Interviewer: A tryptophan in a loop near the start of the chain stands out at this site. The target is a PilZ domain-containing protein from Acidobacteriota, possibly just one domain of it, and the binder is a nanobody, numbered sequentially rather than by an antibody scheme.

Target: MTMQSPANTRRWPRYPVNLPVSILLCDGPKEKHVSGLGIEISEGGMSLYAGIPLQPGDLTEIEFSQPHHARITAVVRNRTGYWFGLEFISRLLS

Starting nanobody: QVQLVESGGGLVQAGGSLRLSCAASGSISSIAIMGWYRQAPGKERELVAAILILFGIKYYADSVKGRFTISRDNAKNTVYLQMNSLKPEDTAVYYCAARDLPERYDYWGQGTQVTVSS

Predicted structure:
């Protein structure tokens, strides 16, 4: 699985990672957090593996505790089985 | 509407050190990544080091690993490049650069010359 070739059009790098993440699932008024594993990250997105029911177009929040505690809103752009490609959006985009 | 102001370049002997600074102003809350590119005469501009702002993850080109360190001062919205064990091949114009979200525009400083003499 190849995210994108950095030699073609990218100005900024992609970073292979092993980043534990927490993925927000909003099912009506209840929020759940499901564990996943980030495998690549860039300034504008990430890919991850998780057992979650999100589909392309869905919004979610990704939470990280390492190396710092951080949160970001993302939209699902691609899905293949348990693999998800996410695009980061500013927390004010929705 | 992000401005980047670089400082710290100059002339130094091989084996020496310099610290570059890049202060960001304007719509800085939207910045996703900041870093340093360099361009030597007759060569293409290359990414030297970068830091993902939200995540703190750092990138270094292979040619500078172990010698250069990128860091960030959140309170001053300033990114630094500490350059140690400088070599003549590090001679270049160094540019601070940043990309915002969601518009994904790249902003560039004016560049600062670093010259490493043998």
């Amino acid at each position: 699985m190849t995210m994108q070739s950095p030699a073609n059009t990218r100005r900024w790098p992609r970073y292979p990672v092993n980043l534990p993440v927490s993925i927000l699932l909003c099912d009506g008024p209840k929020e759940k957090h499901v564990s996943g594993l980030g495998i690549e990250i860039s300034e504008g997105g990430m890919s991850l593996y998780a057992g979650i029911p999100l589909q392309p177009g869905d919004l979610t929040e990704i939470e990280f505790s390492q190396p710092h505690h951080a949160r970001i809103t993302a939209v699902v752009r691609n899905r293949t089985g348990y693999w998800f490609g996410l695009e980061f959006i500013s927390r004010l985009l929705s | 509407q992000v401005q980047l102001v670089e400082s710290g370049g100059g002339l130094v002997q091989a084996g020496g050190s310099l610290r570059l600074s890049c202060a960001a102003s304007g719509s800085i809350s939207s910045i996703a990544i900041m870093g340093w590119y360099r361009q030597a005469p007759g060569k293409e501009r290359e990414l030297v080091a970068a830091i993902l702002i939200l995540f703190g993850i750092k990138y270094y080109a292979d040619s500078v690993k172990g010698r250069f360190t990128i860091s960030r001062d959140n309170a001053k919205n300033t990114v630094y490049l500490q350059m140690n064990s400088l070599k003549p091949e590090d001679t270049a114009v160094y540019y601070c650069a940043a990309r915002d979200l969601p518009e994904r525009y790249d902003y560039w400083g004016q560049g600062t010359q670093v010259t490493v003499s043998s």

What surrounds that tryptophan?

Designer: Target W12 meets binder I33, Y37, A50, A97, R99 and D106. Every structure and binding outcome here is computed, not measured. We compare each design with the parent, the best so far.

Interviewer: Take the binder mutations K to D at position 58 and P to D at position 102.

Designer: K58 in CDR2 grazes target Y15, and P102 in CDR3 has no stable partner. Computed binding is about level, so the parent stays. D58 makes a backbone hydrogen bond to Y15, while D102 finds no lasting contact.

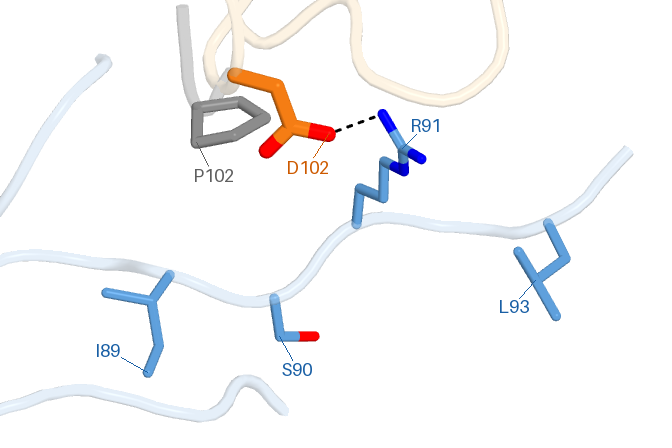
P to D at position 102 near target I89, S90 and R91, with the old side chain gray, the new orange and target residues blue. These views use one predicted model apiece and draw its polar contacts as dashes; the text follows the consensus of the predictions, so the two can differ.

Interviewer: What about A to I at position 32 with P to V at position 102?

Designer: A32 in CDR1 rests on target E43, and P102 is unengaged. The pair is predicted to improve binding and becomes the parent. I32 keeps E43, V102 brushes target I89, and binder L101 gains I89, although binder R99 loses its salt bridge to E43. Added nonpolar packing may outweigh that loss.

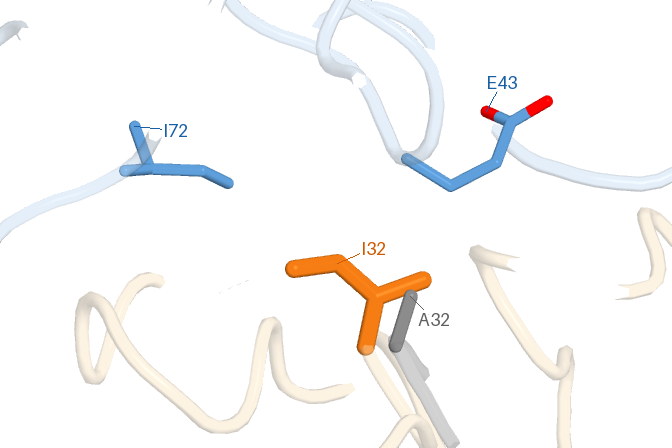
A to I at position 32, with target E43 and I72.

Interviewer: L to E at position 52 with D to F at position 106?

Designer: L52 lies against target Y15, I41, S42 and E43. D106 forms a salt bridge with target R11 and a hydrogen bond with W12. Computed binding goes down sharply, with no reliable pose. A charge in a largely nonpolar spot, or the loss of those polar bonds, could be responsible.

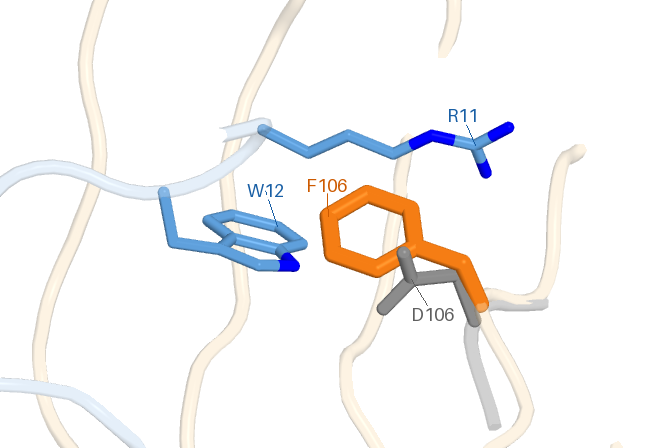
D to F at position 106, laid onto the parent's pose, with target R11 and W12.

Interviewer: L to I at position 101?

Designer: L101 in CDR3 covers target F88, I89 and S90. This design is less likely to bind, by the model. I101 keeps only F88, perhaps because branching nearer the backbone changes its reach.

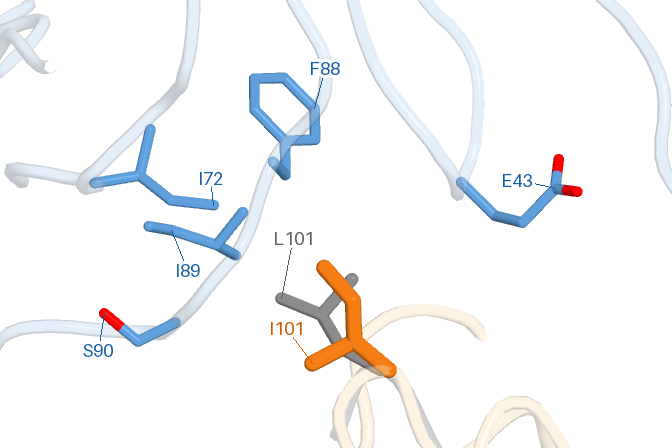
L to I at position 101, with target F88, I89 and S90.

Interviewer: A to L at position 50 with D to M at position 106?

Designer: Both original residues touch target W12, and D106 also pairs with R11. The mutations are predicted to impair binding severely, and the model cannot place the nanobody with confidence. Leucine may crowd the tryptophan, and methionine cannot replace aspartate's polar bonds.

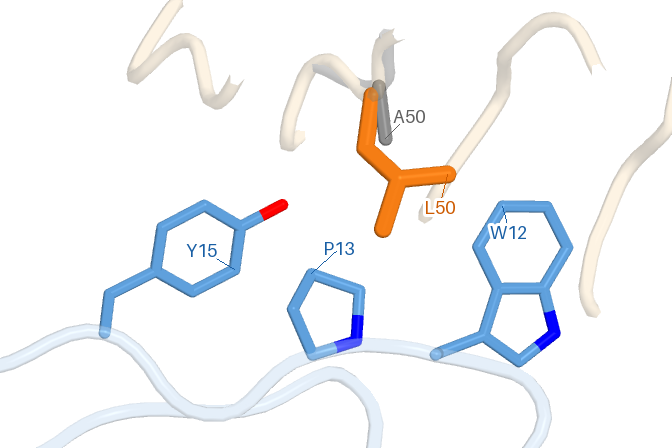
A to L at position 50, laid onto the parent's pose, with target W12, P13 and Y15.

Interviewer: V to W at position 102?

Designer: V102 only skims target I89. Computed binding goes down. W102 settles against target S90, and the contacts don't explain the decline.

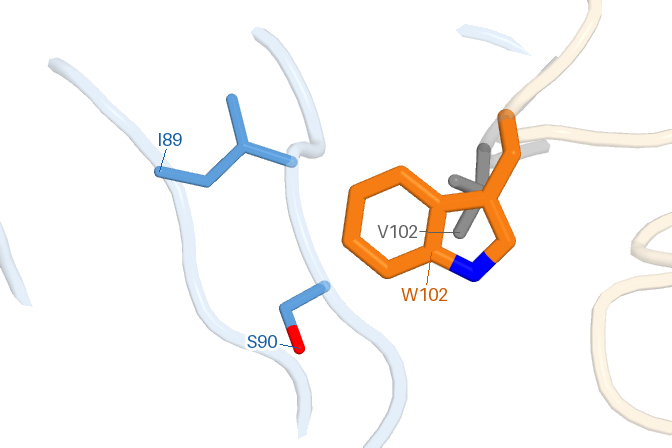
V to W at position 102, with target I89 and S90.

Interviewer: R to K at position 99 with L to W at position 101?

Designer: R99 leans on target W12 and E43, and L101 on F88, I89 and S90. By the model, this design is far less likely to bind. Yet those contacts persist, K99 adds a salt bridge to E43, and W101 reaches target R91. The contacts leave the drop unexplained.

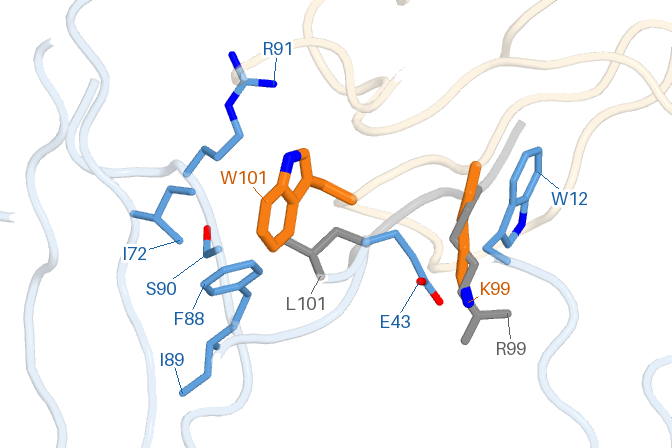
R to K at position 99 and L to W at position 101, with target W12, E43, F88 and R91.

Interviewer: L to V at position 54 with Y to R at position 59?

Designer: In CDR2, L54 touches target I72 and R91, and Y59 covers target P13 and Y15. Together they are predicted to impair binding. V54 loses I72, while R59 keeps both partners and hydrogen-bonds to the backbone of target R14. Shorter reach or the missing aromatic ring could be the cost.

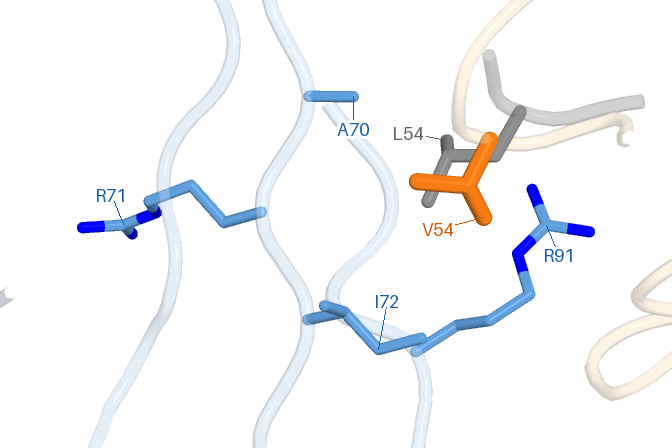
L to V at position 54, with target I72 and R91.

Interviewer: M to V at position 34 with L to E at position 54?

Designer: M34 in CDR1 grazes target W12, and L54 meets I72 and R91. Computed binding hardly moves, and the parent stands. V34 still grazes W12. E54 gives up I72 but forms a salt bridge with R91, plausibly an even trade.

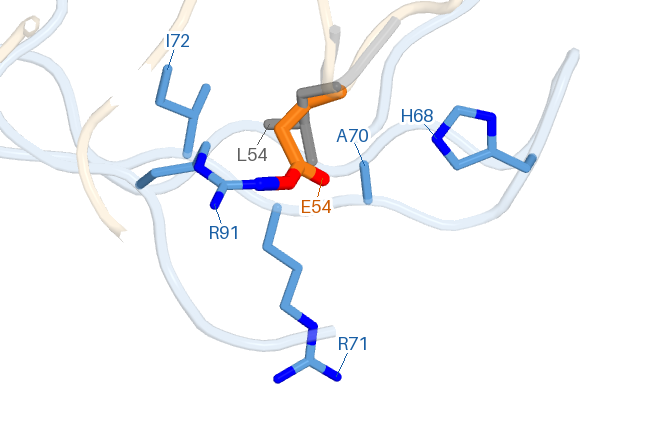
L to E at position 54, with target I72 and R91.

Interviewer: L to G at position 54 with Y to P at position 59?

Designer: The old residues contact target I72 and R91, and P13 and Y15, respectively. Computed binding goes down steeply, and no dependable pose emerges. Both mutations remove packing surface, and either might distort the CDR2 backbone.

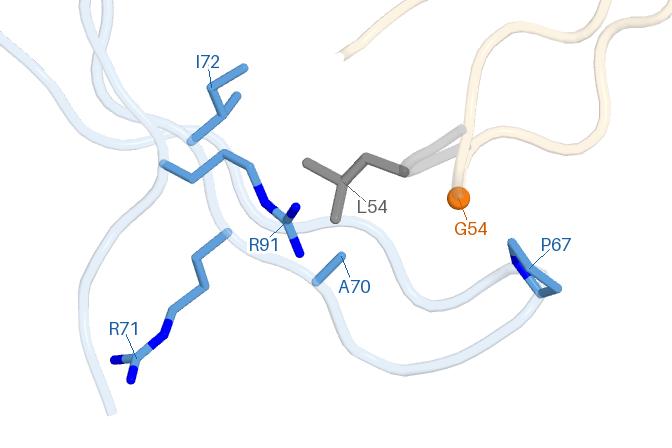
L to G at position 54, laid onto the parent's pose, with target A70, I72 and R91.

Interviewer: I to L at position 57 with R to K at position 104?

Designer: I57 in CDR2 sits on target Y15, and R104 in CDR3 forms a salt bridge with target E87. The design is more likely to bind, by the model, and is the new parent. L57 also reaches target V17 and I41, and K104 keeps the bridge, though binder D106 loses its own with R11. Broader hydrophobic packing may help, but the mutations' effects cannot be separated.

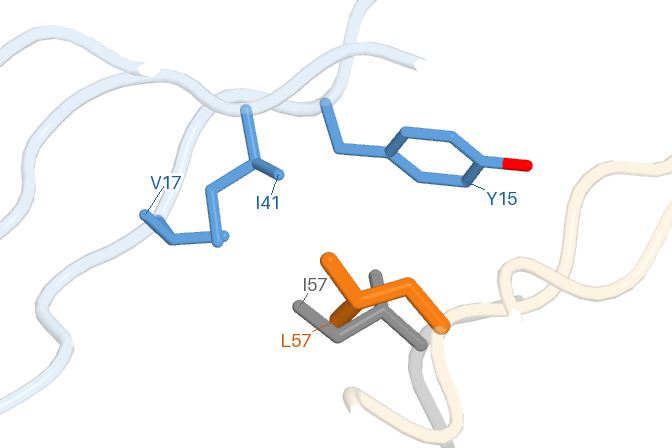
I to L at position 57, with target Y15, V17 and I41.

Interviewer: D to N at position 106?

Designer: D106 now packs against target W12 and hydrogen-bonds to it. This mutation is predicted to impair binding. N106 keeps that bond and adds one to the backbone of target A7. The negative charge may matter near this arginine-rich loop even without a salt bridge.

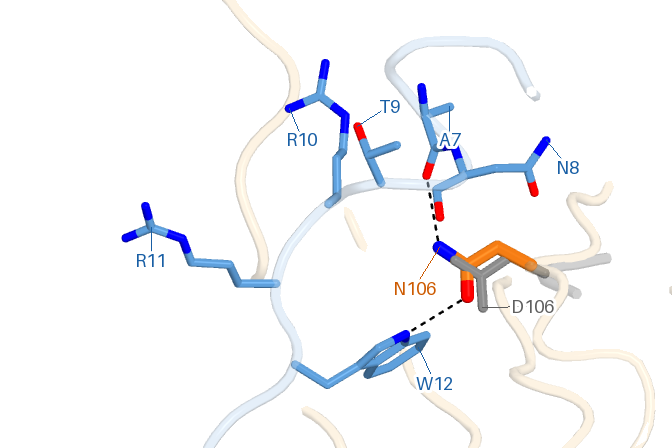
D to N at position 106, with target A7, R11 and W12.

Interviewer: F to R at position 55 with K to S at position 58?

Designer: F55 in CDR2 nestles among target L19, I41, F64 and F88, whereas K58 just brushes Y15. Computed binding goes down heavily, leaving the pose uncertain. A charge in that hydrophobic patch is the likelier cause, though it isn't isolated.

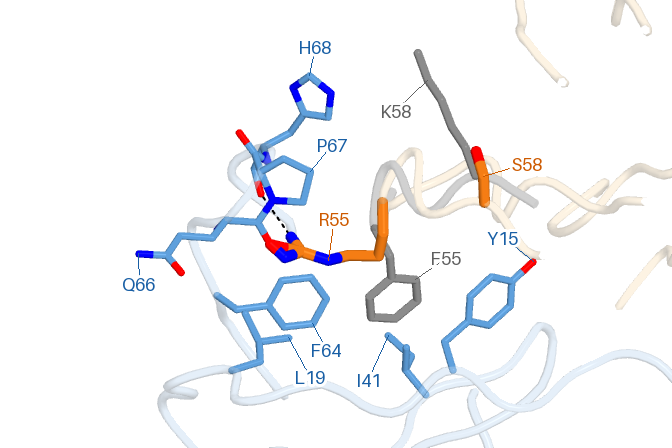
F to R at position 55 and K to S at position 58, with target Y15, L19, I41 and F64.

Interviewer: G to A at position 56?

Designer: G56 makes glancing contact with target P67. The design is about as likely to bind, by the model, so glycine stays. The added methyl rests on P67, apparently fitting without contributing much.

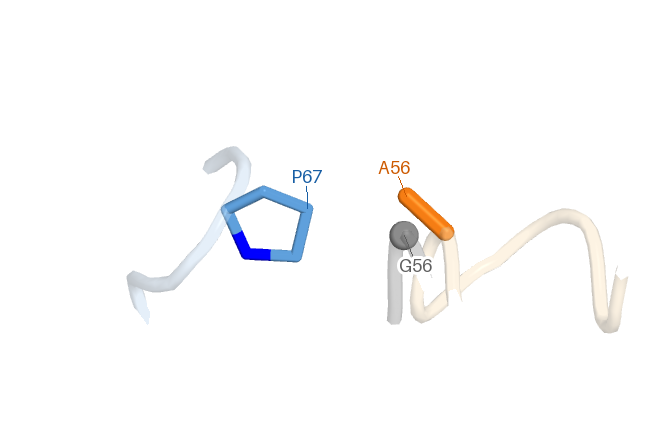
G to A at position 56, with target P67.

Interviewer: L to M at position 54 with L to G at position 101?

Designer: In this parent L54 touches target R91, and L101 spans F88, I89 and S90. The pair is predicted to impair binding greatly. M54 reaches target F64, A70 and L92, but G101 holds nothing, and binder F55 loses F88. Lost packing around F88 probably outweighs the gains.

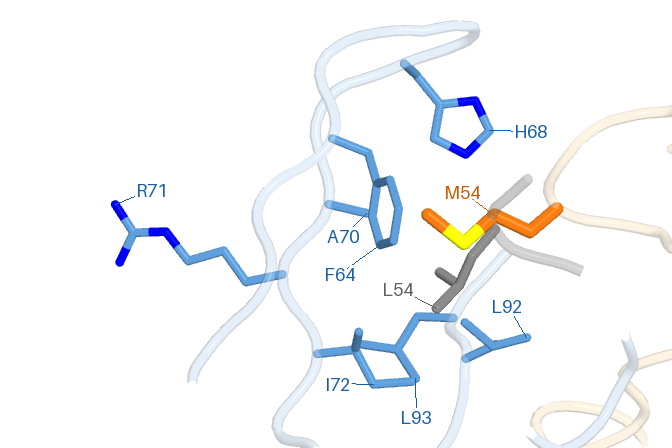
L to M at position 54, with target F64, A70 and L92.

Interviewer: L to F at position 54?

Designer: The leucine again has target R91 as its partner. Computed binding goes up, making this the parent. F54 lies against target P67, H68, A70 and L92, a surface that seems to suit a broad ring. Binder V102 gains target S90 and R91, and K104 hydrogen-bonds to the F88 backbone, though binder L52 loses S42 and E43, and F55 loses F88.

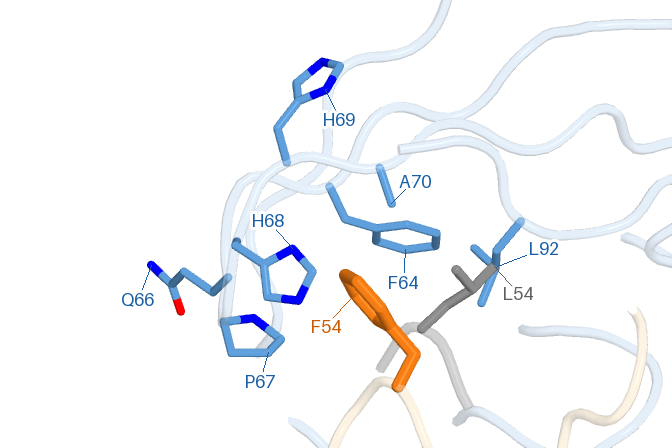
L to F at position 54, with target P67, H68, A70 and L92.

Interviewer: F to L at position 54 with V to A at position 102?

Designer: F54 has those ring contacts, and V102 packs against target S90 and R91. This design is less likely to bind, by the model. L54 shifts to target F64, A70 and I72, A102 scarcely reaches S90, and K104 loses its backbone bond. Giving up the ring probably contributes, and the smaller alanine may too.

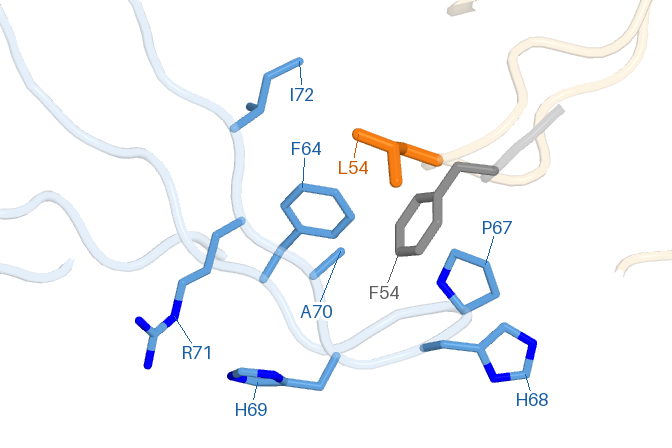
F to L at position 54, with target F64, P67, H68, A70 and I72.

Interviewer: L to W at position 57 with D to E at position 106?

Designer: L57 rests on target Y15, and D106 hydrogen-bonds to W12. Computed binding goes down a long way, with no trustworthy pose. Tryptophan may be too bulky, or glutamate too long despite keeping the charge.

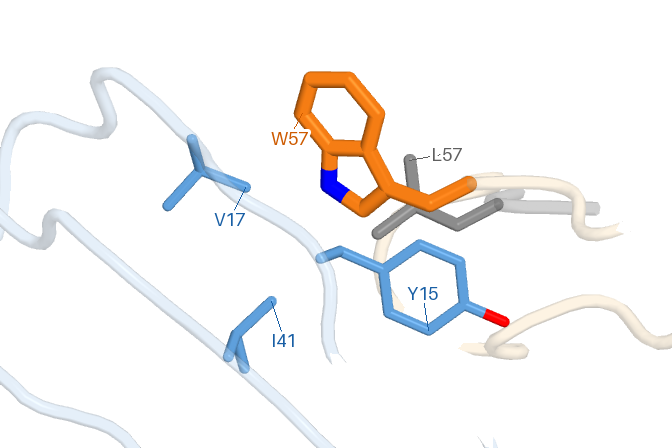
L to W at position 57, with target Y15, V17 and I41.

Interviewer: S to R at position 30 with A to L at position 97?

Designer: S30 in CDR1 grazes target R91, and A97 in CDR3 sits against W12. The mutations are predicted to impair binding drastically, and no convincing pose remains. Leucine could crowd W12, or arginine could repel R91.

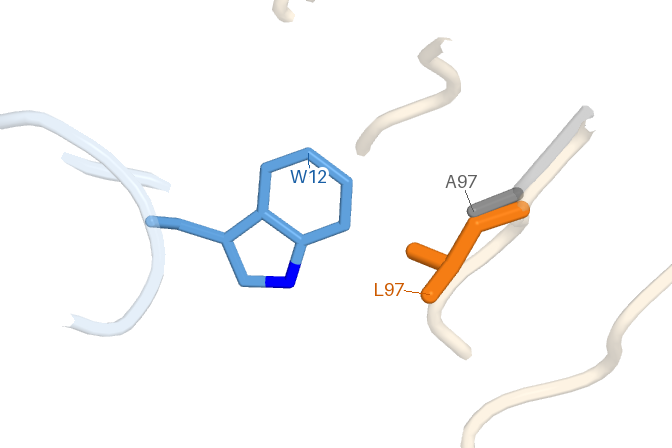
A to L at position 97, with target W12.

Interviewer: Which design is best overall?

Designer: The one carrying I32, F54, L57, V102 and K104. Its modelled interface is confident, and its computed binding is far above the starting design's.

Final nanobody: QVQLVESGGGLVQAGGSLRLSCAASGSISSIIIMGWYRQAPGKERELVAAILIFFGLKYYADSVKGRFTISRDNAKNTVYLQMNSLKPEDTAVYYCAARDLVEKYDYWGQGTQVTVSS

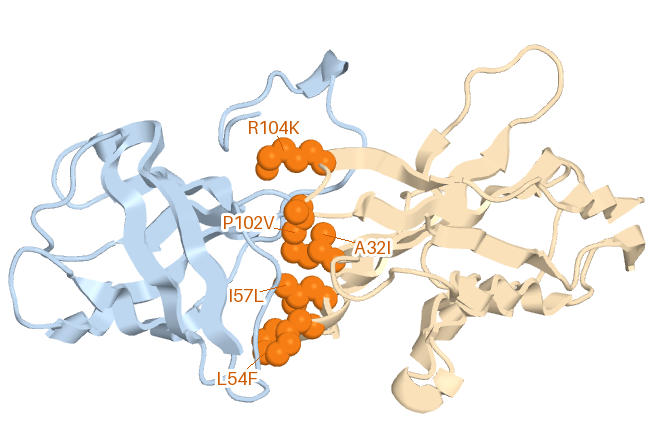
The final complex, target pale blue and binder pale orange, with side chains that differ from the start as orange spheres.

Interviewer: What does this target want from a binder?

Designer: The predictions favor enclosing target W12 with small alanines at binder positions 50 and 97, backed by I33, Y37 and R99, and a hydrogen-bonding aspartate at 106. In CDR2 they favor hydrophobic coverage: L52, L57 and Y59 around target Y15, F55 against L19, I41 and F64, and an aromatic ring at 54 beside P67 and H68. In CDR3 they favor leucine at 101 on target F88, a modest valine at 102, and a positive charge at 104 for target E87.

They argue against isoleucine at 101, tryptophan at 102 and asparagine at 106. On the weaker evidence of paired mutations, they also discourage bulk beside W12, charges at 52 or 55, and stripping the side chains from 54, 59 or 101.